Side-chain replacements in an antibody Fv directed at PurS

The target is PurS from a Candidatus Bathyarchaeota archaeon, a subunit of the purine biosynthesis enzyme phosphoribosylformylglycinamidine synthase. The binder is an antibody Fv made of VH and VL domains. All structures and outcomes here are computed predictions, and none is a laboratory measurement.

Target sequence, possibly a single domain of the protein: MIYIVRVGYKNENFDPLGRILKSDILDLGFSNLENIRSMPTYWIESETLNIDIEKICKELLIDEIIQDYWINEEKNEWCKGFNWIVEVNFKPGVTDPVADSVKKGIETIGVFNVKNVKTGMTYLLKGNLSEDDVKIICNKCLANPIIHNYKIIKIMKY

Starting Fv: VH: EVQLVESGGGLVQPGGSLRLSCAASGFTYNGDDIHWVRQAPGKGLEWVAKIAPLFDSTYYADSVKGRFTISADTSKNTAYLQMNSLRAEDTAVYYCSREDNYFLPPYMAYWGQGTLVTVSS VL: DIQMTQSPSSLSASVGDRVTITCRASQDIGNYLAWYQQKPGKAPKLLIYSASTLYSGVPSRFSGSRSGTDFTLTISSLQPEDFATYYCQQLYSLPPATFGQGTKVEIK

This is the structural model for those sequences.
């Protein structure tokens, strides 16, 4: 069983990484970028069915006062209003130190039967950007192509 | 244009070994999970093995565990199935398949055309 | 292991018929079910994922539904190219990613 958890600030204006990235992308000449949201992302592989994924999210992965989370959601609620999804993760064989810490944290809160954890980022881009524009943004601002893979997905309107 | 091509099938005696390859082309992301699925003549589909490159994890059906080893070389976009201690019941067409994992639940979106393995005593 | 019980094992139908194929999981698998079509000598082809979501390029006469642990593939008006064997698969719990036994749809 694989869970994908995405974390975001309840108030989108409190996304410091998103603000820094927006500034960097605009400085590259992509003046048509309207907004960017950064979402820490966790892939959690369970050995058994029915692990307490809600406990992991609430007790370990978020600050419930200022952040929300989404688990395996196909609905576009978390990406509503954006044009592009960029998912960034480590290449196979590259060490993921945050994942090691998260896995230890899961065990500390009393959740067992988690086989693996991996971490990465989901970025949401709003603006009149081509796929080629987004590829340049990924390679220069969102990912290090030496150690990361990324997926680019265009959000189709409802 | 995306494509999966299996190779390495053939005739082998019981107790023998064979290595299957699954070469992927046209994919811009090479971290998706790869499966092997087999189909004995006139029978249904049987899941065999999975490799999850993101997790560096492998999974096997009980019928092949300890005899088969799945691996991947992501720099070559190629997955492998090393089959040892082959038995007559391993005779099948072997398909490789690739998940599209962006949105869960997962599904096997891409399939090769298969390679025949015949284990004959 | 999760068992996937598919029925019927075969059926005969005419072009234009409404065809219904069922698959039952031995436990709750949520919507972690896919449907595949396979023609003789060909690789399987994905039709439906997430129990009810139509895969890109698949004709709209195909639909999937879920009621608890019971899943249904429906072909609203059977076409000549739809004569094939159909499989369900669960991808909730591995190993194994269990297939149903298959349903062969034949010309009446």
């Amino acid at each position: 069983m694989i869970y994908i958890v995405r974390v975001g600030y309840k108030n989108e204006n409190f996304d410091p990484l998103g603000r820094i990235l927006k500034s960097d992308i605009l400085d590259l000449g992509f003046s048509n970028l309207e907004n960017i949201r950064s979402m820490p992302t966790y892939w959690i592989e369970s050995e058994t069915l029915n692990i307490d994924i809600e406990k992991i999210c609430k007790e370990l992965l978020i600050d419930e006062i200022i952040q929300d989370y989404w688990i395996n959601e196909e609905k576009n609620e978390w990406c509503k209003g954006f044009n592009w999804i960029v998912e960034v993760n480590f290449k196979p064989g590259v060490t993921d130190p945050v994942a090691d810490s998260v896995k230890k944290g899961i065990e500390t809160i009393g959740v067992f039967n988690v086989k693996n954890v991996k971490t990465g980022m989901t970025y949401l881009l709003k603006g009149n950007l081509s796929e080629d524009d987004v590829k340049i943004i990924c390679n220069k601002c969102l990912a290090n192509p030496i150690i990361h893979n990324y997926k680019i997905i265009k959000i189709m309107k409802y | 244009e995306v494509q999966l091509v299996e190779s390495g099938g053939g005739l082998v005696q019981p107790g023998g070994s064979l290595r299957l390859s699954c070469a992927a082309s046209g994919f811009t992301y090479n971290g998706d999970d790869i499966h092997w699925v087999r189909q004995a003549p006139g029978k249904g589909l049987e899941w065999v093995a999975k490799i999850a490159p993101l997790f560096d994890s492998t999974y096997y059906a009980d019928s092949v565990k300890g005899r088969f080893t799945i691996s991947a070389d992501t720099s070559k976009n190629t997955a492998y199935l090393q089959m040892n201690s082959l038995r007559a019941e391993d005779t099948a067409v072997y398909y490789c398949s690739r998940e599209d994992n962006y949105f869960l639940p997962p599904y096997m979106a891409y399939w090769g055309q298969g390679t025949l393995v015949t284990v004959s005593s | 292991d999760i068992q996937m019980t598919q029925s019927p094992s075969s059926l005969s139908a005419s072009v234009g018929d409404r065809v219904t194929i069922t698959c039952r999981a031995s436990q709750d698998i949520g919507n972690y079910l896919a449907w595949y079509q396979q023609k003789p000598g060909k690789a399987p082809k994905l039709l439906i994922y997430s129990a009810s979501t139509l895969y890109s390029g698949v004709p709209s006469r195909f639909s999937g539904s879920r009621s608890g642990t019971d899943f249904t593939l429906t072909i609203s008006s059977l076409q000549p190219e739809d004569f094939a064997t159909y499989y369900c698969q669960q991808l909730y719990s591995l190993p194994p990613a269990t297939f149903g036994q298959g349903t062969k749809v034949e010309i009446k």

Numbering runs sequentially along each chain. Binder residues carry the prefix VH or VL, and residues without a prefix belong to the target.

The site is a surface of β-strands and neighboring loops. In the starting model, CDR-H2 lies against Ile2, Trp43, Glu45 and the stretch from Asn116 to Lys118. CDR-H3 reaches from Tyr3 and Asn72 across to Glu87 and Ile153, while VH Asp32 in CDR-H1 forms a salt bridge with Lys151. The VL loops meet Met1, Leu49, Asn72 and Glu74. Each candidate is made from, and compared with, the current lead, which at first is the starting Fv.

1. Candidate VH F55T leads to a large loss of predicted affinity. In the current lead, VH Phe55 of CDR-H2 rests against Ile2, Trp43, Glu45, Asn116, Val117 and Lys118, and its backbone hydrogen-bonds to Asn116. With threonine, the model cannot place the Fv reliably. A short, polar side chain probably cannot cover the nonpolar surface that the ring occupies, and phenylalanine stays.

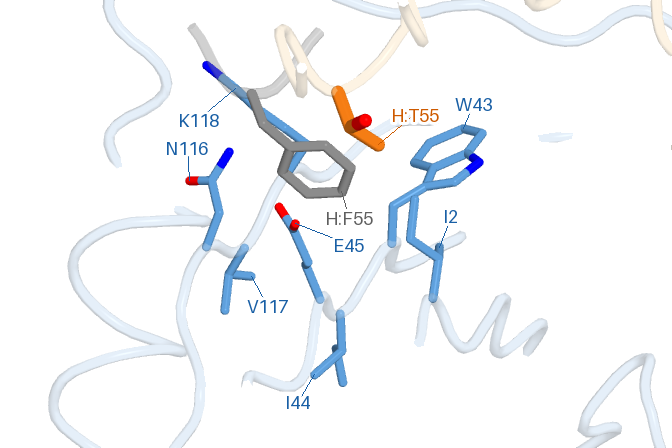
VH F55T beside target Ile2, Trp43, Glu45 and Lys118, with the old side chain in gray, the new one in orange and target residues in blue. Only one of the repeated predictions is pictured each time, with dashes for its possible hydrogen bonds; the description keeps to bonds found in a majority of the models.

2. Computed against the current lead, VL Y92W is essentially flat for binding. Tryptophan at this CDR-L3 position lies against Met1 and Leu49, just as tyrosine does. Elsewhere, VH Phe103 picks up contact with Asn76, and VL Asn31 hydrogen-bonds to Glu74. Either aromatic ring seems able to serve these hydrophobic partners, and the replacement is not adopted.

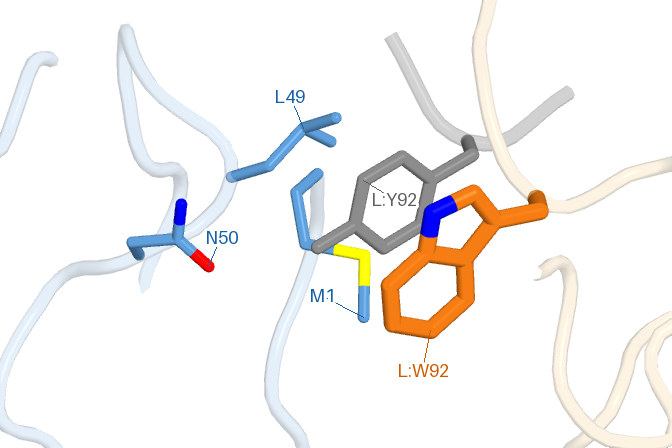
VL Y92W with target Met1, Leu49 and Asn50.

3. The model suggests that VH F55I, VH Y102N and VL S50Y together leave affinity far lower than before. They remove the CDR-H2 ring by Trp43, a CDR-H3 ring that covers Glu87 and Ile153, and a CDR-L2 hydroxyl that bonds to Glu74. No dependable binding arrangement emerges, and the set is discarded. The result agrees with a need for phenylalanine at VH 55, although any of the replacements could be responsible.

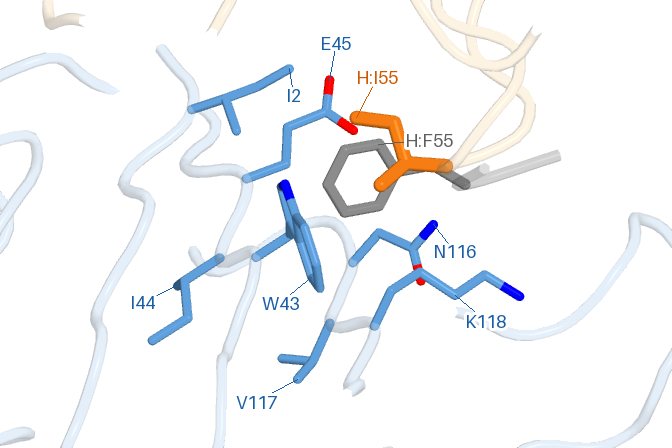
VH F55I with target Ile2, Trp43, Glu45 and Val117.

4. What VH Y59Q produces is virtually unaltered predicted binding. VH Tyr59 in CDR-H2 hydrogen-bonds to Glu45, whereas glutamine makes no persistent contact with the target. The bond may be dispensable because VH Ser57 also engages Glu45, or a new bond from VH Asn30 to Asn149 may compensate. The current lead is unchanged.

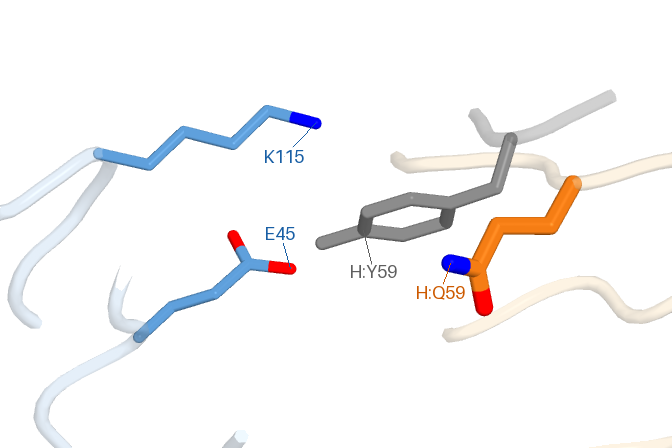
VH Y59Q with target Glu45 and Lys115.

5. For VH F103Y, L104N and P105L together, predicted affinity is diminished versus the current lead. In this part of CDR-H3, VH Phe103 contacts Trp78 and Ile85, VH Leu104 sits against Ile2, Tyr3, Ile4 and Asn72, and VH Pro105 only grazes Glu74. The candidate's placement is too uncertain to assign new contacts, and it is set aside. Putting an amide among hydrophobic neighbors could be costly, but so could losing the proline's constraint on the loop.

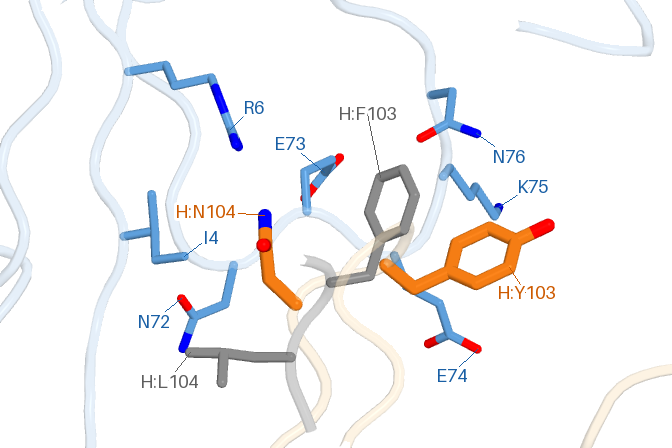
VH F103Y and L104N with target Ile4, Arg6, Asn72 and Glu74.

6. Candidate VL Y32N brings a gain in predicted affinity and becomes the current lead. The CDR-L1 tyrosine lies on Met1 and hydrogen-bonds to Asn72. The smaller asparagine touches Leu49 instead, and the Fv shifts on the target. VH Asn101 now makes a backbone hydrogen bond to Asn72, VH Leu104 trades Ile4 for Leu49, and VL Tyr92 leaves Met1 and forms a backbone-to-backbone bond with Leu49. The bond from VH Tyr29 to Asn89 is lost. Removing the bulky ring appears to let the loops settle around Leu49, so the benefit may owe more to repositioning than to asparagine's own contact.

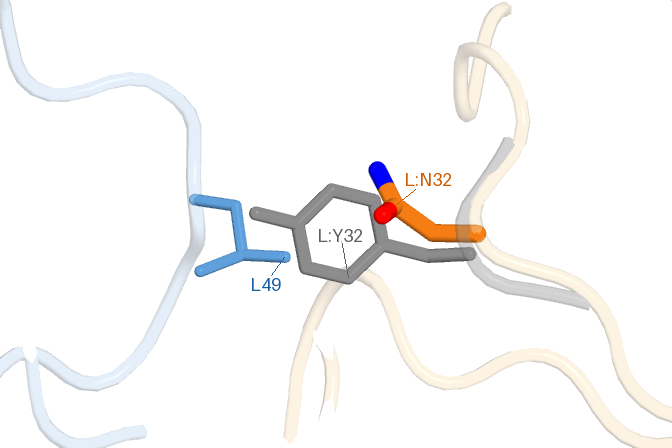
VL Y32N with target Leu49, the earlier binder superimposed on the candidate's pose.

7. Computed against the current lead, VH F103N with VL N32V and VL L94R is strongly negative for binding. In the shifted arrangement, VH Phe103 contacts Glu74 and VL Asn32 contacts Leu49, while VL Leu94 in CDR-L3 lies on Met1 and pairs its backbone with that of Glu47. The candidate has no well-defined position on the target and is dropped. A charged arginine may be a poor partner for the methionine side chain, but its effect cannot be separated from the others.

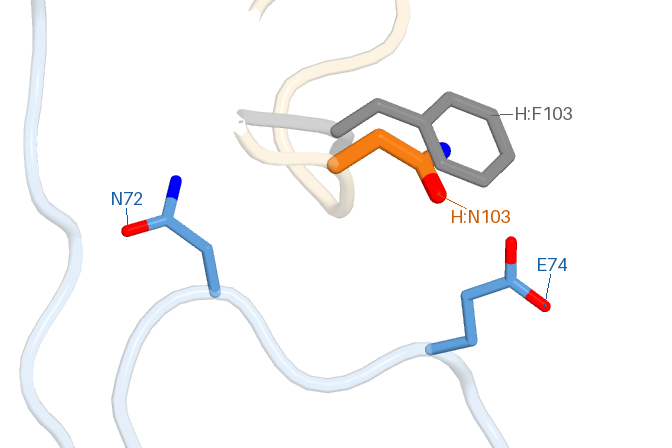
VH F103N with target Asn72 and Glu74.

8. The model suggests that VH L54F leaves affinity much lower than before. VH Leu54 in CDR-H2 fits against Trp43 and Lys118, whose long aliphatic stem can partner a nonpolar group. With phenylalanine, the model does not settle on a trustworthy complex. The ring is also hydrophobic, so its larger, flatter shape is the likelier difficulty. Leucine is kept.

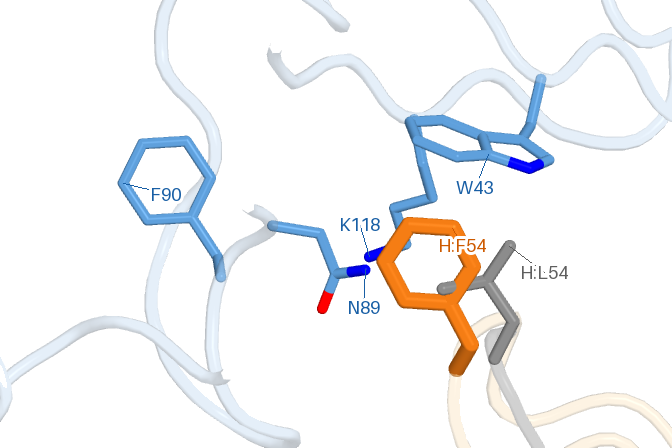
VH L54F with target Trp43, Asn89, Phe90 and Lys118.

9. What VH L104M produces is much weaker predicted binding. The CDR-H3 leucine now nestles among Tyr3, Leu49 and Asn72, and the methionine candidate cannot be positioned with confidence. Methionine is similar in size but unbranched and more flexible, which suggests that hydrophobicity alone is not enough here. The replacement is not taken forward.

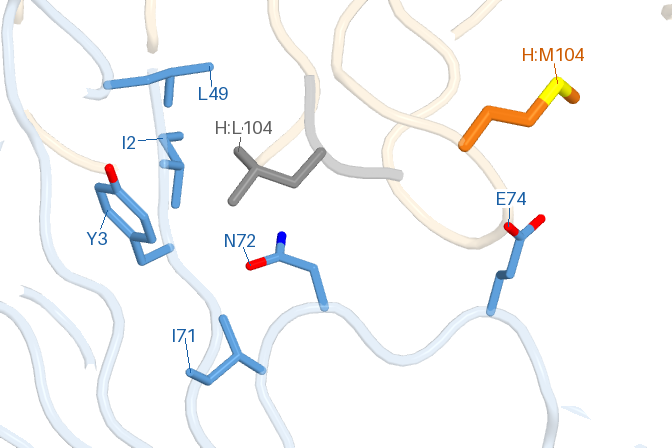
VH L104M with target Tyr3, Leu49 and Asn72, the candidate superimposed on the earlier design's pose.

10. For VH Y29W, D33W and L104H together, predicted affinity is sharply diminished versus the current lead. In CDR-H1, neither residue at VH 29 holds a lasting contact, while VH Trp33 presses against Ile2, which the aspartate only brushes. VH His104 meets Glu73 in place of Tyr3, Leu49 and Asn72. The Fv moves, taking VH Phe103 from Glu74 to Trp78, Ile85 and Ile153, and breaking both the VH Asn101 bond to Asn72 and the VL Asn32 contact with Leu49. The added hydrophobic contacts apparently do not repay these losses, though no single replacement can be blamed. None is retained.

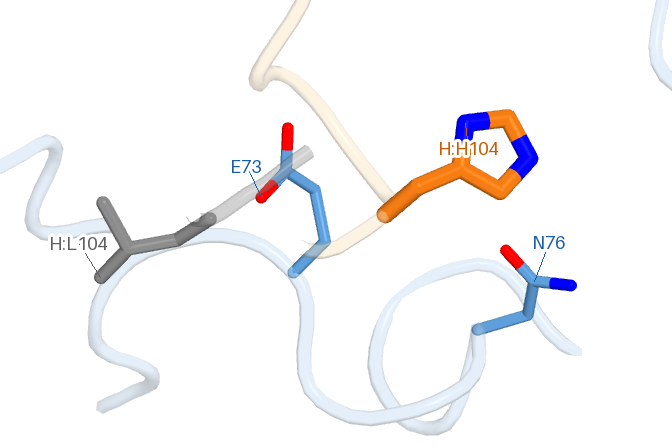
VH L104H with target Glu73 and Asn76, the earlier binder superimposed on the candidate's pose.

11. Candidate VH L104N gives a large loss of predicted affinity. The leucine's contacts with Tyr3, Leu49 and Asn72 give way to a complex too uncertain to interpret. Asparagine is branched at the same carbon as leucine, but its polar amide is probably ill suited to lying against Tyr3 and Leu49. This replacement could also have contributed to the result for candidate 5, and leucine remains.

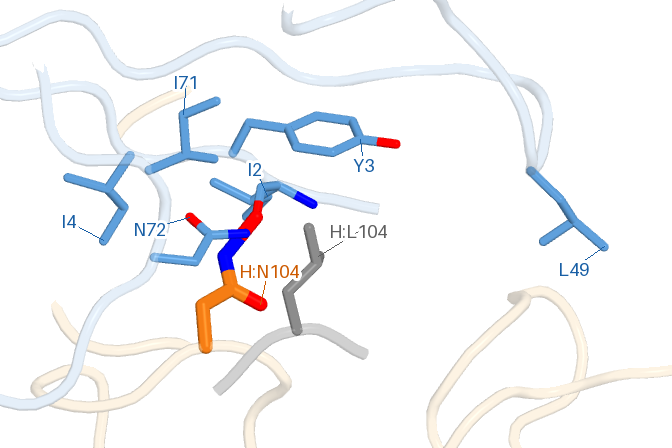
VH L104N with target Ile2, Tyr3, Leu49 and Asn72.

12. Computed against the current lead, VH T28D with VH F103Y and VL G30Y is positive for binding, and the whole set is carried forward. VH Asp28 in CDR-H1 lightly touches Lys151 and Ile152, where threonine has no stable contact. VH Tyr103 skims Asn72 and Glu73 instead of resting on Glu74. In CDR-L1, neither glycine nor tyrosine at VL 30 engages the target consistently. Elsewhere, VH Tyr59 gains contact with Glu47, VH Pro106 with Met1 and VL Tyr92 with Thr48, while VL Asn32 loses Leu49. An acid near Lys151 may help, but these faint direct contacts do not explain the gain or show which replacement supplies it.

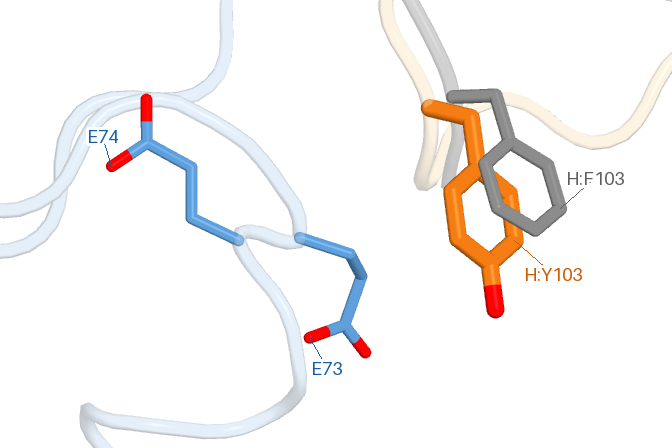
VH F103Y with target Glu73 and Glu74.

13. The model suggests that VH L104M, made in this newer background, leaves affinity lower than before. Methionine keeps Tyr3 and Leu49 but no longer contacts Asn72. VL Asn32 regains Leu49, and VL Tyr92 exchanges its packing against Thr48 for a backbone hydrogen bond, while VL Ser93 loses its bond to Thr48. The penalty is milder than for candidate 9, yet leucine again seems the better fit and is kept.

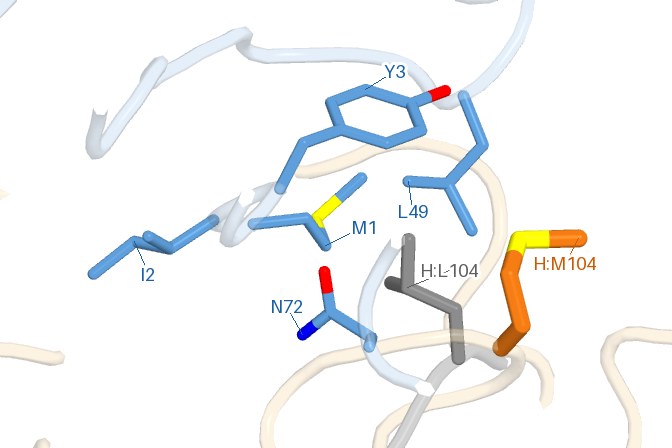
VH L104M with target Met1, Tyr3, Leu49 and Asn72.

14. What VH D28R, F55Y and N101W produce together is far weaker predicted binding. They reverse the charge near Lys151, add a hydroxyl to the ring lying by Ile2, Trp43 and Val117, and place a bulky indole where the CDR-H3 backbone bonds to Asn72. The model finds no convincing way to seat this Fv. Charge repulsion, burial of a polar group and crowding are all possible causes, and the current lead stands.

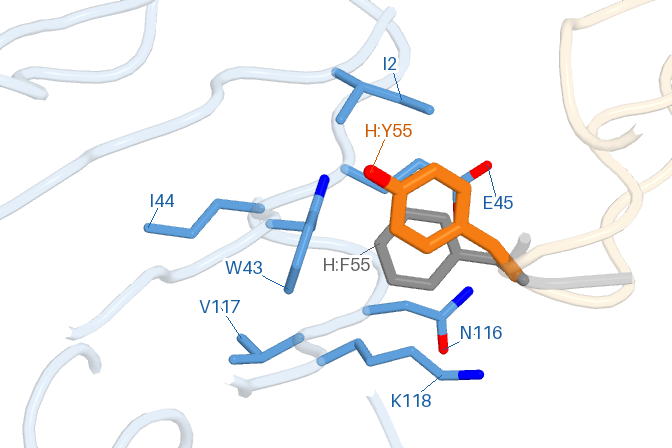
VH F55Y with target Ile2, Trp43, Glu45 and Val117, the candidate superimposed on the earlier design's pose.

15. For VH L54F in the present background, predicted affinity is diminished versus the current lead. The ring keeps the leucine's contacts with Trp43 and Lys118, reaches Asn89, and is accompanied by a backbone hydrogen bond to Lys118. Across the interface, however, VL Tyr92 moves from Thr48 to Asn50, and VL Ser93 loses its bond to Thr48. The larger side chain may improve local contact at the expense of the overall fit. As with candidate 8, it is not adopted.

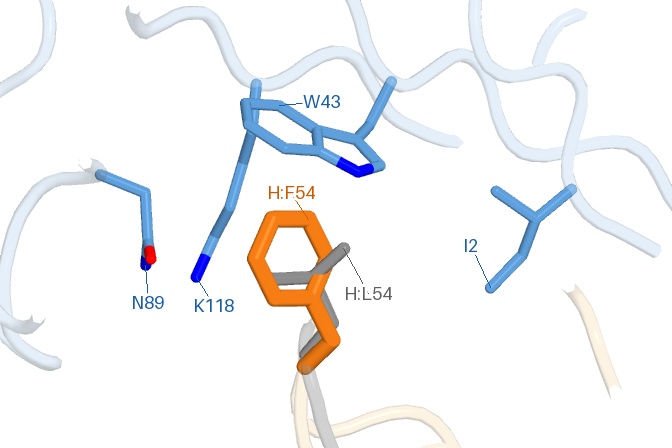
VH L54F with target Ile2, Trp43, Asn89 and Lys118.

16. Candidate VH A52I yields a gain in predicted affinity and becomes the current lead. Alanine at this CDR-H2 position scarcely reaches Glu45, whereas isoleucine packs against both Glu45 and Ile2. The branched side chain probably fills spare room and extends the hydrophobic patch formed by VH Leu54 and VH Phe55. This appears to outweigh the loss of contact between VH Pro106 and Met1.

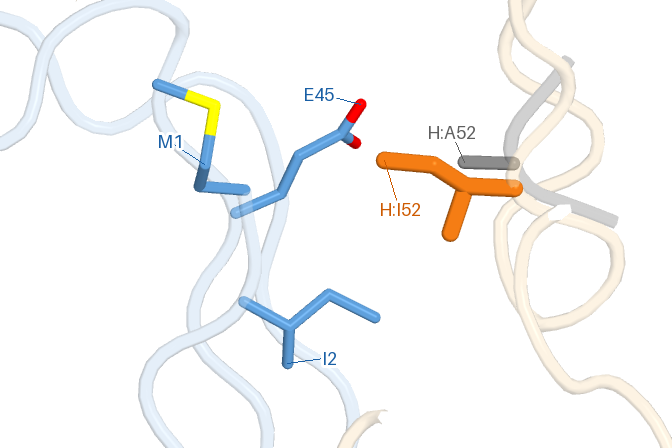
VH A52I with target Met1, Ile2 and Glu45.

The best design overall is candidate 16, which carries VH T28D, A52I and F103Y with VL G30Y and Y32N. Its interface is modelled with confidence, and its predicted binding is far better than that of the starting Fv.

Final Fv: VH: EVQLVESGGGLVQPGGSLRLSCAASGFDYNGDDIHWVRQAPGKGLEWVAKIIPLFDSTYYADSVKGRFTISADTSKNTAYLQMNSLRAEDTAVYYCSREDNYYLPPYMAYWGQGTLVTVSS VL: DIQMTQSPSSLSASVGDRVTITCRASQDIYNNLAWYQQKPGKAPKLLIYSASTLYSGVPSRFSGSRSGTDFTLTISSLQPEDFATYYCQQLYSLPPATFGQGTKVEIK

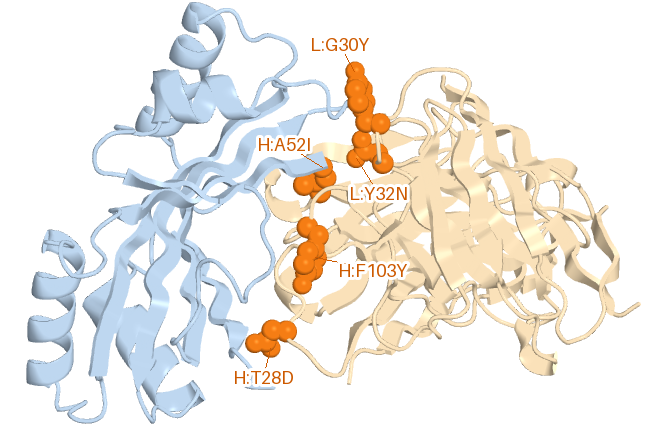
The whole final complex, with the target in pale blue, the binder in pale orange and the side chains that differ from the start as orange spheres.

Against this target, the predictions favor closely fitted hydrophobic side chains in two places. The strand surface around Ile2, Trp43 and Lys118 takes isoleucine at VH 52, leucine at VH 54 and phenylalanine at VH 55. The patch formed by Tyr3, Leu49 and Asn72 takes leucine at VH 104. Beside it, the small asparagine is preferred to tyrosine at VL 32, apparently allowing the backbones of VH Asn101 and VL Tyr92 to bond with Asn72 and Leu49. VL 92 accepts either tyrosine or tryptophan in the starting background.

Further contacts surround these patches in the final model, though their individual worth is largely untested. VH Asp32 pairs with Lys151, VH Ser57 and VH Tyr59 hydrogen-bond to Glu45, and VH Tyr102 covers Trp78 and Ile153 while bonding to Glu87. VL Ser93 bonds to Thr48, and VL Leu94 lies on Met1 with its backbone paired to Glu47.

The predictions argue against a small polar residue at VH 55, a phenylalanine ring at VH 54, and methionine or asparagine at VH 104. They favor added bulk where there seems to be room, as at VH 52, provided that the contacts around Thr48, Leu49 and Asn72 are preserved.